Editing a minibinder against a flavodoxin

The starting design was a helical minibinder of 90 residues, modelled against a flavodoxin from Methanobrevibacter.

Target sequence: MKILVAYYSRSGNTKRFAEMLRRDLDADIEEIRDNQSHTGTGGYLKGAIESVIGKGSSIIVTTKDPINYDLVLIGTPVWASSPASPVITYIENNKNRFKKVGAFCTMKANGDDKTFQKISELTGKDLVKSLSITEKEMKSPNKKIKDFADEIKLL

Starting binder sequence: DKELEEAREKFEKFDEQFKKIAKKLYKELEKDGELDEETVKKAIKKLKKLREKVKEEAEKHGSDSPDKSAGTDILDAIDDIIDLLEEELD

The binder met the target with its first and third helices. Its F18, A22, L25, Y26, I81, L84 and L85 covered a largely nonpolar helical stretch of the target, from Y44 to I53. Its S69, D73 and D76 hydrogen-bonded to a polar region spanning target N110 to K114, and its A77 rested on target loop residue A80.

The structures and all effects on binding described here were computed, not measured. Each candidate was made from the best design so far, called the parent, and compared with it. Edits always refer to binder positions.

1. The first candidate carried A22M and S69K. In helix 1, A22 had touched target V52, and in helix 3, S69 had hydrogen-bonded to target D113. The candidate ranked far higher and became the parent. M22 reached target I49 as well as V52, while K69 hydrogen-bonded to target N110, formed a salt bridge with D112 and lay against D113. More nonpolar coverage and a positive charge beside two aspartates were both plausible gains, though their shares could not be separated.

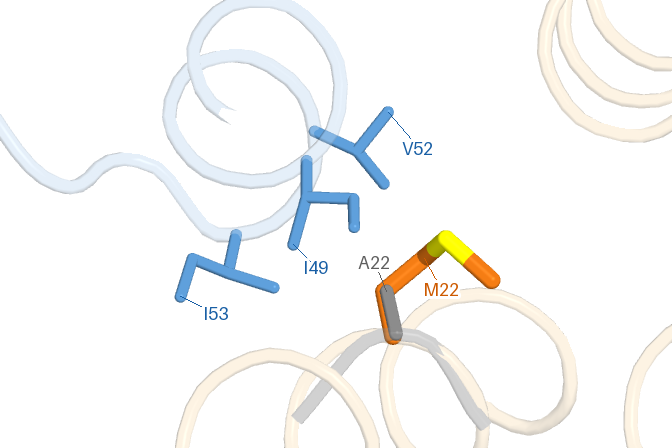
A22M beside target I49, V52 and I53, with the old side chain gray, the new one orange and the target's residues blue. Only one of the repeated predictions is pictured each time, with dashes for its possible hydrogen bonds; the text counts only contacts that most of the models share.

2. Next came L25D and D73N. L25 had rested on target I49, while D73 had hydrogen-bonded to target S81 and to the backbone of G111, D113 and K114. The candidate came out far behind in the prediction. D25 made no lasting contact, and N73 kept hydrogen bonds only to target S81 and D113. Charge at a nonpolar contact could have been costly, as could replacing a carboxylate suited to accepting bonds from backbone NH groups.

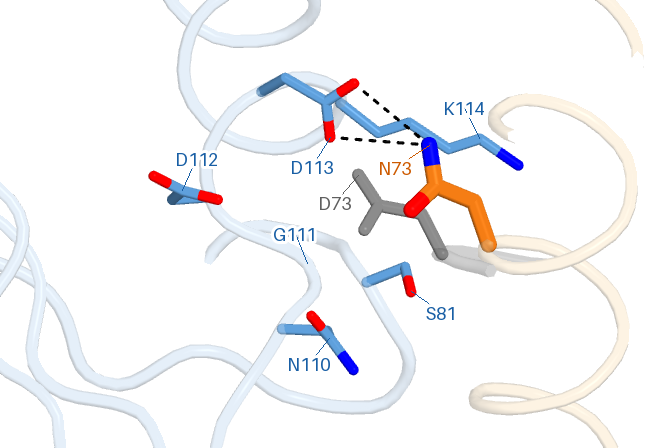
D73N with target S81 and N110 through K114.

3. D80F replaced a helix 3 aspartate that had touched only target A80. This candidate was far superior by the score and became the parent. F80 nestled against target Y44, A48, W79 and A80. Because the edit stood alone, the gain belonged to it, probably because a nonpolar ring filled an aromatic and aliphatic recess that suited a charged group poorly.

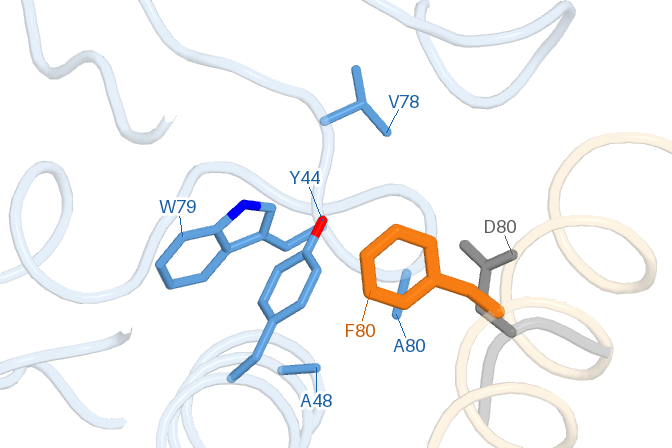
D80F with target Y44, A48, V78, W79 and A80.

4. D76Y, A77I and E88S all fell in helix 3. D76 had lain against target N110, A77 against A80, and E88 against T41 and L45. The candidate ranked far worse. The prediction could not place the binder with confidence, so no new contacts could be read. Crowding from larger side chains at neighboring positions 76 and 77 was one possible cause.

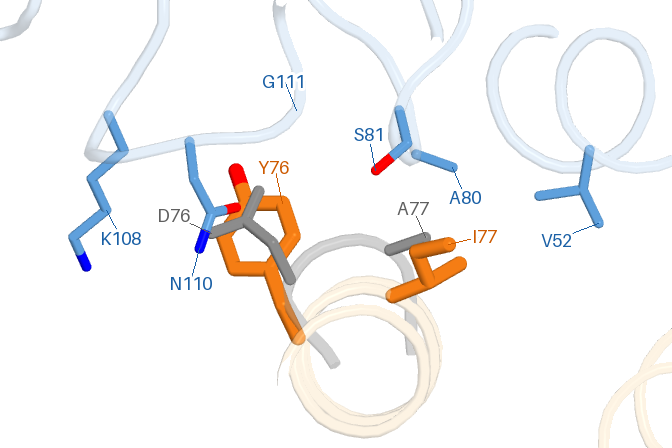
D76Y and A77I with target V52, A80, S81, K108, N110 and G111.

5. A77Q changed only the alanine resting on target A80. It ranked far lower than the parent. Q77 touched target A80 and S81 and hydrogen-bonded to K114 and the A80 backbone, but the salt bridge from binder D15 to target K114 disappeared, and binder K69 switched from target D112 to D113. The longer side chain may have disturbed a close fit, at a cost its new hydrogen bonds did not repay.

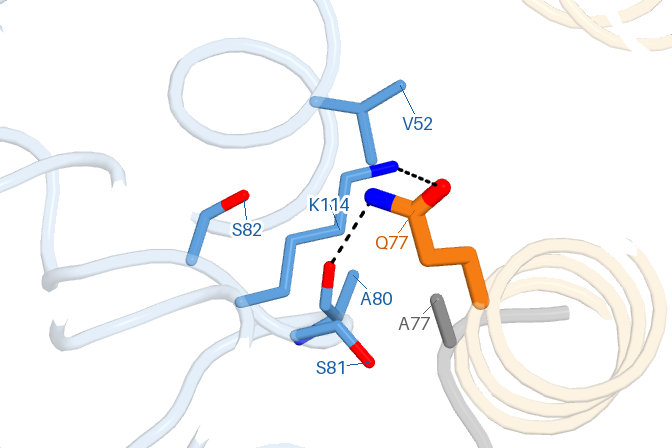
A77Q with target V52, A80, S81, S82 and K114.

6. This candidate combined L29N, I74M and D76T, at positions that had touched target K46, K114 and N110, respectively. It was far inferior by the score. N29 only grazed target K46 and M74 had no persistent contact, although T76 gained a hydrogen bond to target N110. Binder T72 and D73 also lost some packing, so a looser fit at several points was a likely explanation.

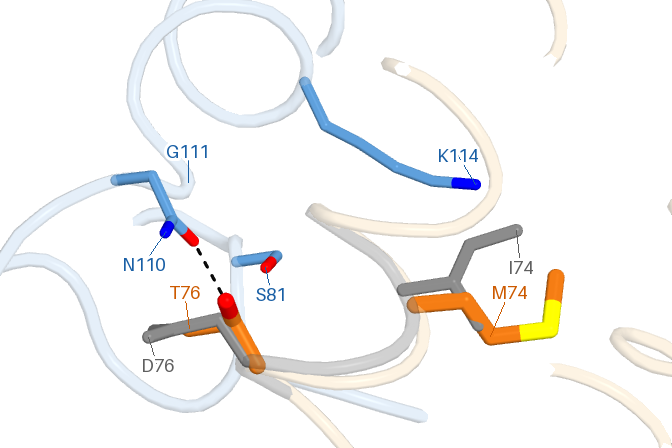
D76T and I74M with target S81, N110, G111 and K114.

7. D15S, Y26R and E87R were tried together. D15 had formed a salt bridge with target K114, Y26 had spread across target I49, E50, I53 and K55, and E87 had made no lasting contact in the parent. The candidate came out far behind in the prediction. S15 lost the bridge, and R26 gave up target I49 and E50 while bringing positive charge near K55. These changes probably outweighed the new contact between R87 and target T41.

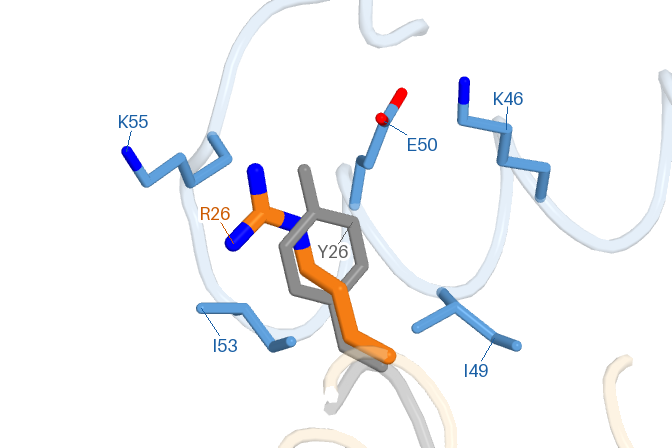
Y26R with target K46, I49, E50, I53 and K55.

8. F80Y was paired with L84R. F80 had occupied the recess around target W79, and L84 had covered target Y44 and L45. The candidate ranked lower. Y80 hydrogen-bonded to target R10 but lost Y44, while R84 kept the leucine's partners. Either edit may have brought too much polarity to this nonpolar surface.

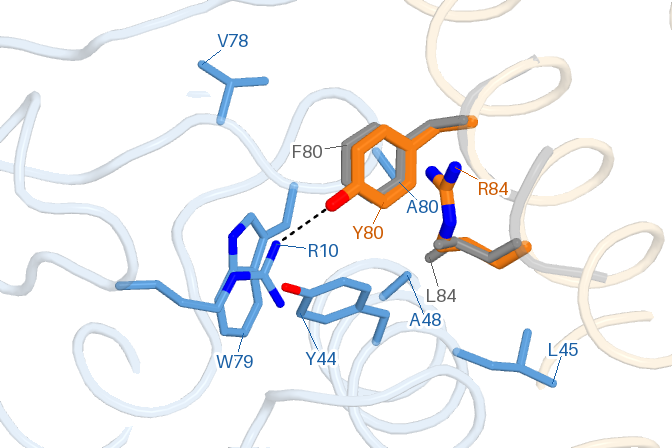
F80Y and L84R with target R10, Y44, L45, A48, V78, W79 and A80.

9. Of the residues changed by Q17E, K68R and D76A, only D76 had consistently touched the target, at N110. The candidate ranked better and became the parent. E17 and R68 stayed out of contact, A76 still touched target N110, and binder A77 gained a backbone hydrogen bond to target S81. A small, uncharged, helix-favoring residue at 76 may have let the helix settle more snugly, although that edit was not tested alone.

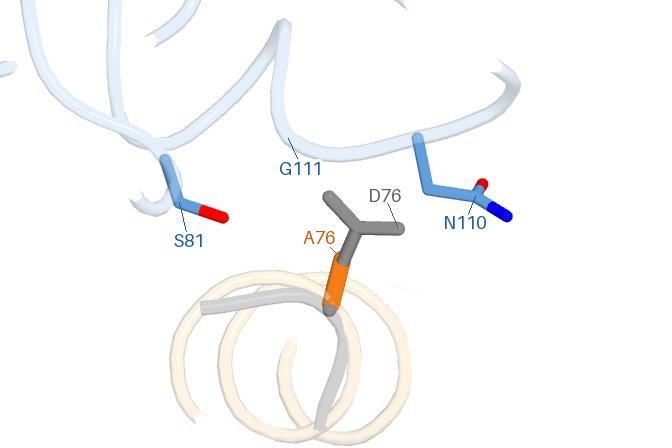
D76A with target S81, N110 and G111.

10. T72K replaced a helix 3 threonine lying against target N110. The candidate ranked about level with the parent and was not kept. K72 touched the same residue and found no new partner, which suggested that its charge went unused.

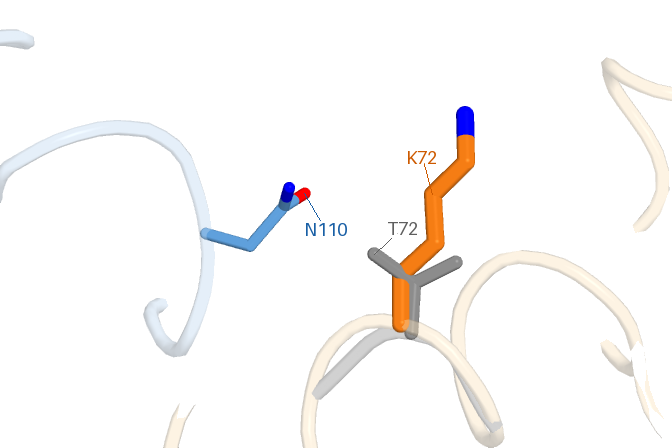
T72K beside target N110.

11. F18W, A76G and E88I came next. F18 had touched target V52 and A76 target N110, while E88 had lain against target T41 and L45 and hydrogen-bonded to the G42 backbone. The candidate was inferior by the score. W18 added no partner, G76 only brushed target S81 and N110, and I88 kept the packing without the hydrogen bond. Binder K69 and T72 also let go of target N110, perhaps because glycine left this part of the helix less well supported.

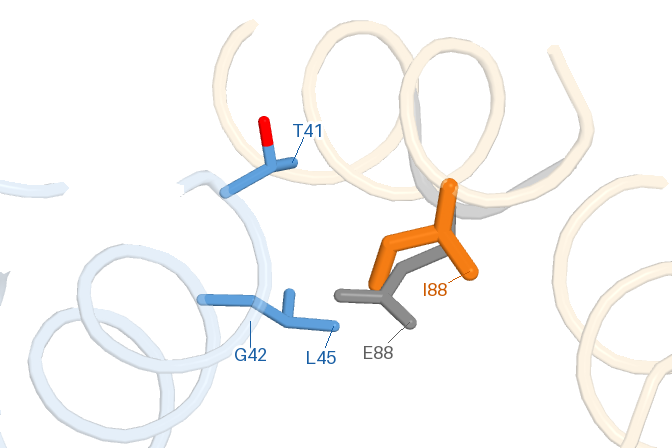
E88I with target T41, G42 and L45.

12. This candidate carried L35F, K69P and E88S. Loop residue L35 had grazed target L45, K69 had engaged target N110, D112 and D113, and E88 had met target T41, G42 and L45. It ranked worse. F35 reached target L45 and I49, but P69 lost its contacts and S88 only skimmed T41. Binder R68 formed salt bridges with target D112 and D113, apparently too little to offset those losses or any helix distortion from proline.

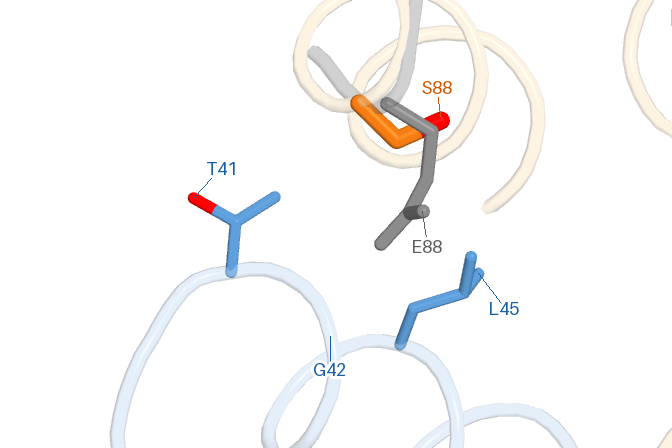
E88S with target T41, G42 and L45.

13. L35V, D73L and F80Y changed the leucine grazing target L45, the aspartate bonded to the backbone around target G111, and the ring beside target W79. The candidate ranked far lower. V35 made no stable contact, Y80 again lacked target Y44, and L73 kept only its backbone bond to target S81. Binder K69 lost its partners too. Leucine's side chain cannot accept hydrogen bonds, which plausibly helped unravel this polar network.

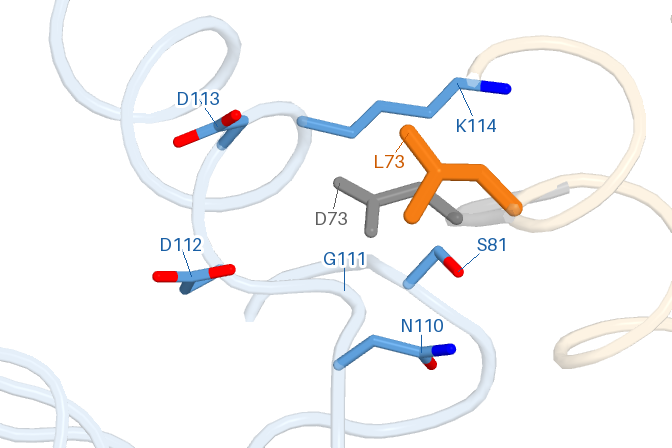
D73L with target S81 and N110 through K114.

14. D73E and F80H revisited the aspartate bonded to target G111, D113 and K114 and the phenylalanine touching target Y44, A48, W79 and A80. The candidate came out behind in the prediction. E73 kept the backbone bonds and added one to target D112. H80 hydrogen-bonded to the target A80 backbone but lost Y44 and A48. The smaller, more polar ring was a likely cost, though the longer acid may also have shifted its neighbors, as binder K69 and I74 each lost a contact.

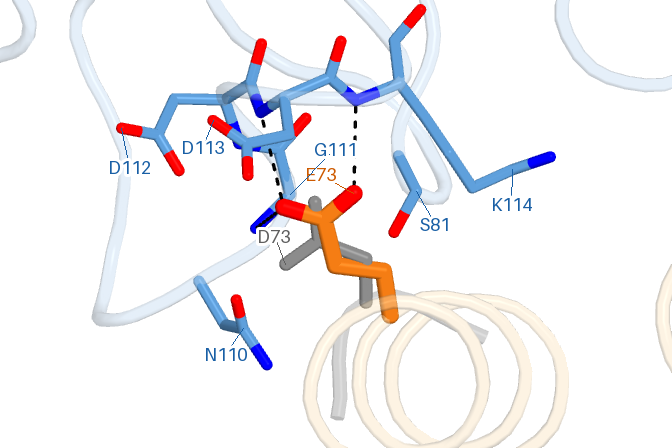
D73E with target S81 and N110 through K114.

15. T72K was combined with E88Q. T72 had touched target N110, and E88 had met target T41, L45 and the G42 backbone. The score put the candidate about even with the parent, which was retained. K72 still touched target N110, while Q88 hydrogen-bonded to target T41 and stayed against L45. Length and hydrogen bonding therefore seemed to matter more than charge at 88.

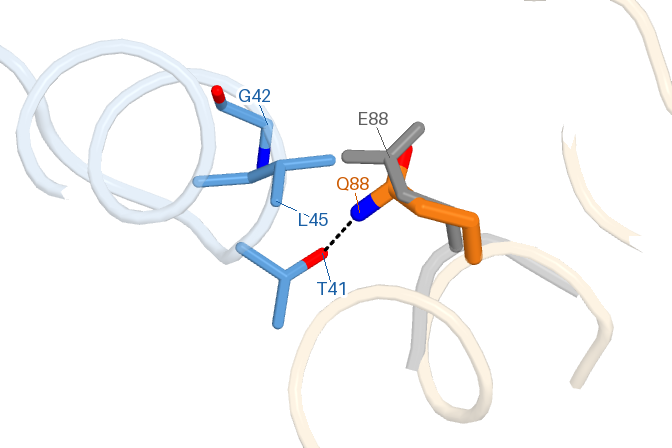
E88Q with target T41, G42 and L45.

16. E59R in helix 2 and S63R in the following loop replaced residues with no lasting target contact. The ranking was essentially unchanged, and the edits were not kept. Neither arginine reached the target, so the added positive charge presumably lay too far away to matter.

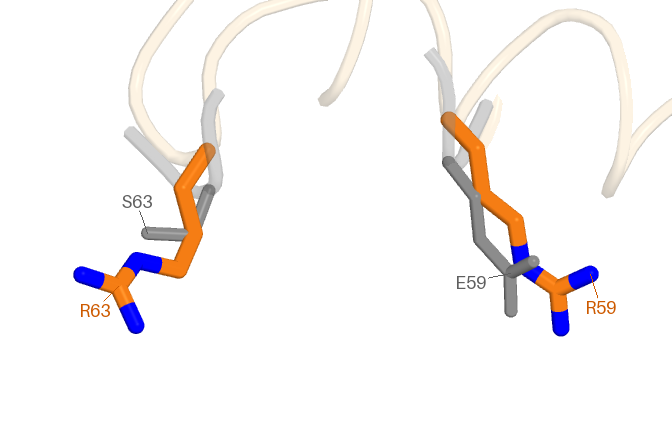
E59R and S63R, with no target residue close enough to be drawn.

17. M22V, L35K and K69S were made together. M22 had covered target I49 and V52, L35 had grazed target L45, and K69 had engaged target N110, D112 and D113. The candidate ranked far worse. V22 kept both partners, K35 had none, and S69 made only a hydrogen bond to target D113. Binder Y26, L29 and T72 each lost a contact as well. The missing salt bridge and a shorter side chain at 22 may both have contributed.

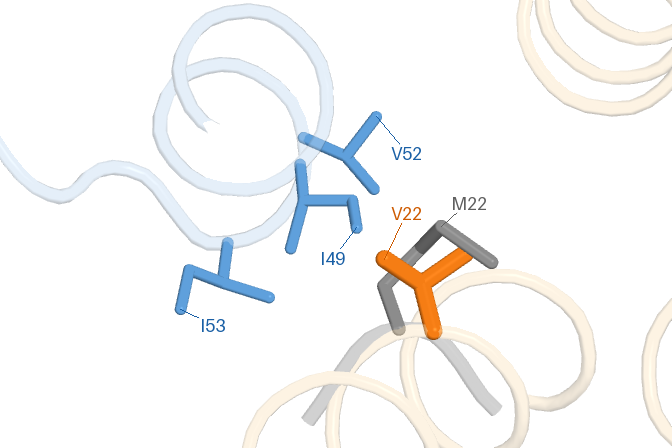
M22V with target I49, V52 and I53.

The best design overall was candidate 9, carrying Q17E, A22M, K68R, S69K, D76A and D80F. It ranked far higher than the start, and its predicted interface was confident.

Final binder sequence: DKELEEAREKFEKFDEEFKKIMKKLYKELEKDGELDEETVKKAIKKLKKLREKVKEEAEKHGSDSPDRKAGTDILAAIDFIIDLLEEELD

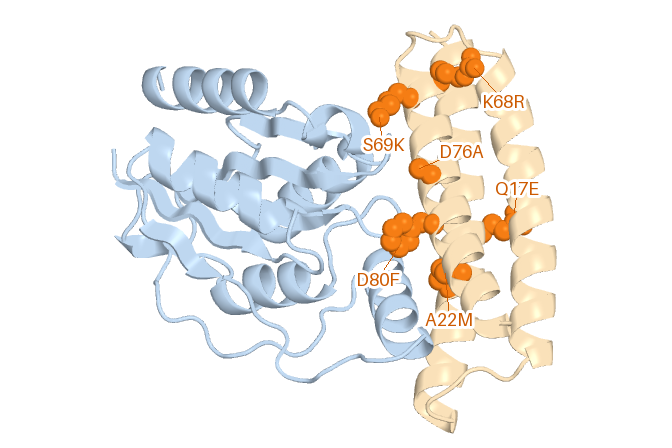
The whole final complex, with the target pale blue, the binder pale orange and side chains that differ from the start as orange spheres.

The predictions favored broad nonpolar coverage of the target's helix from Y44 to I53, supplied by binder F18, M22, L25, Y26, I81, L84 and L85. The clearest single gain was phenylalanine at binder position 80, against target Y44, A48, W79 and A80. Candidates with tyrosine or histidine there, or with new charges at 25, 26 or 84, ranked lower, though always with other edits present.

Around target N110 to K114, the predictions favored aspartate at binder 73 to accept backbone hydrogen bonds, even with acidic neighbors nearby. They also favored lysine at 69 facing target D112 and D113, and an acid at 15 facing target K114. Alanine was the preferred residue at both 76 and 77, and a long polar side chain suited 88. The changes to avoid, by these predictions, were added bulk at 77, loss of the carboxylate at 73, and trading nonpolar packing for an extra hydrogen bond.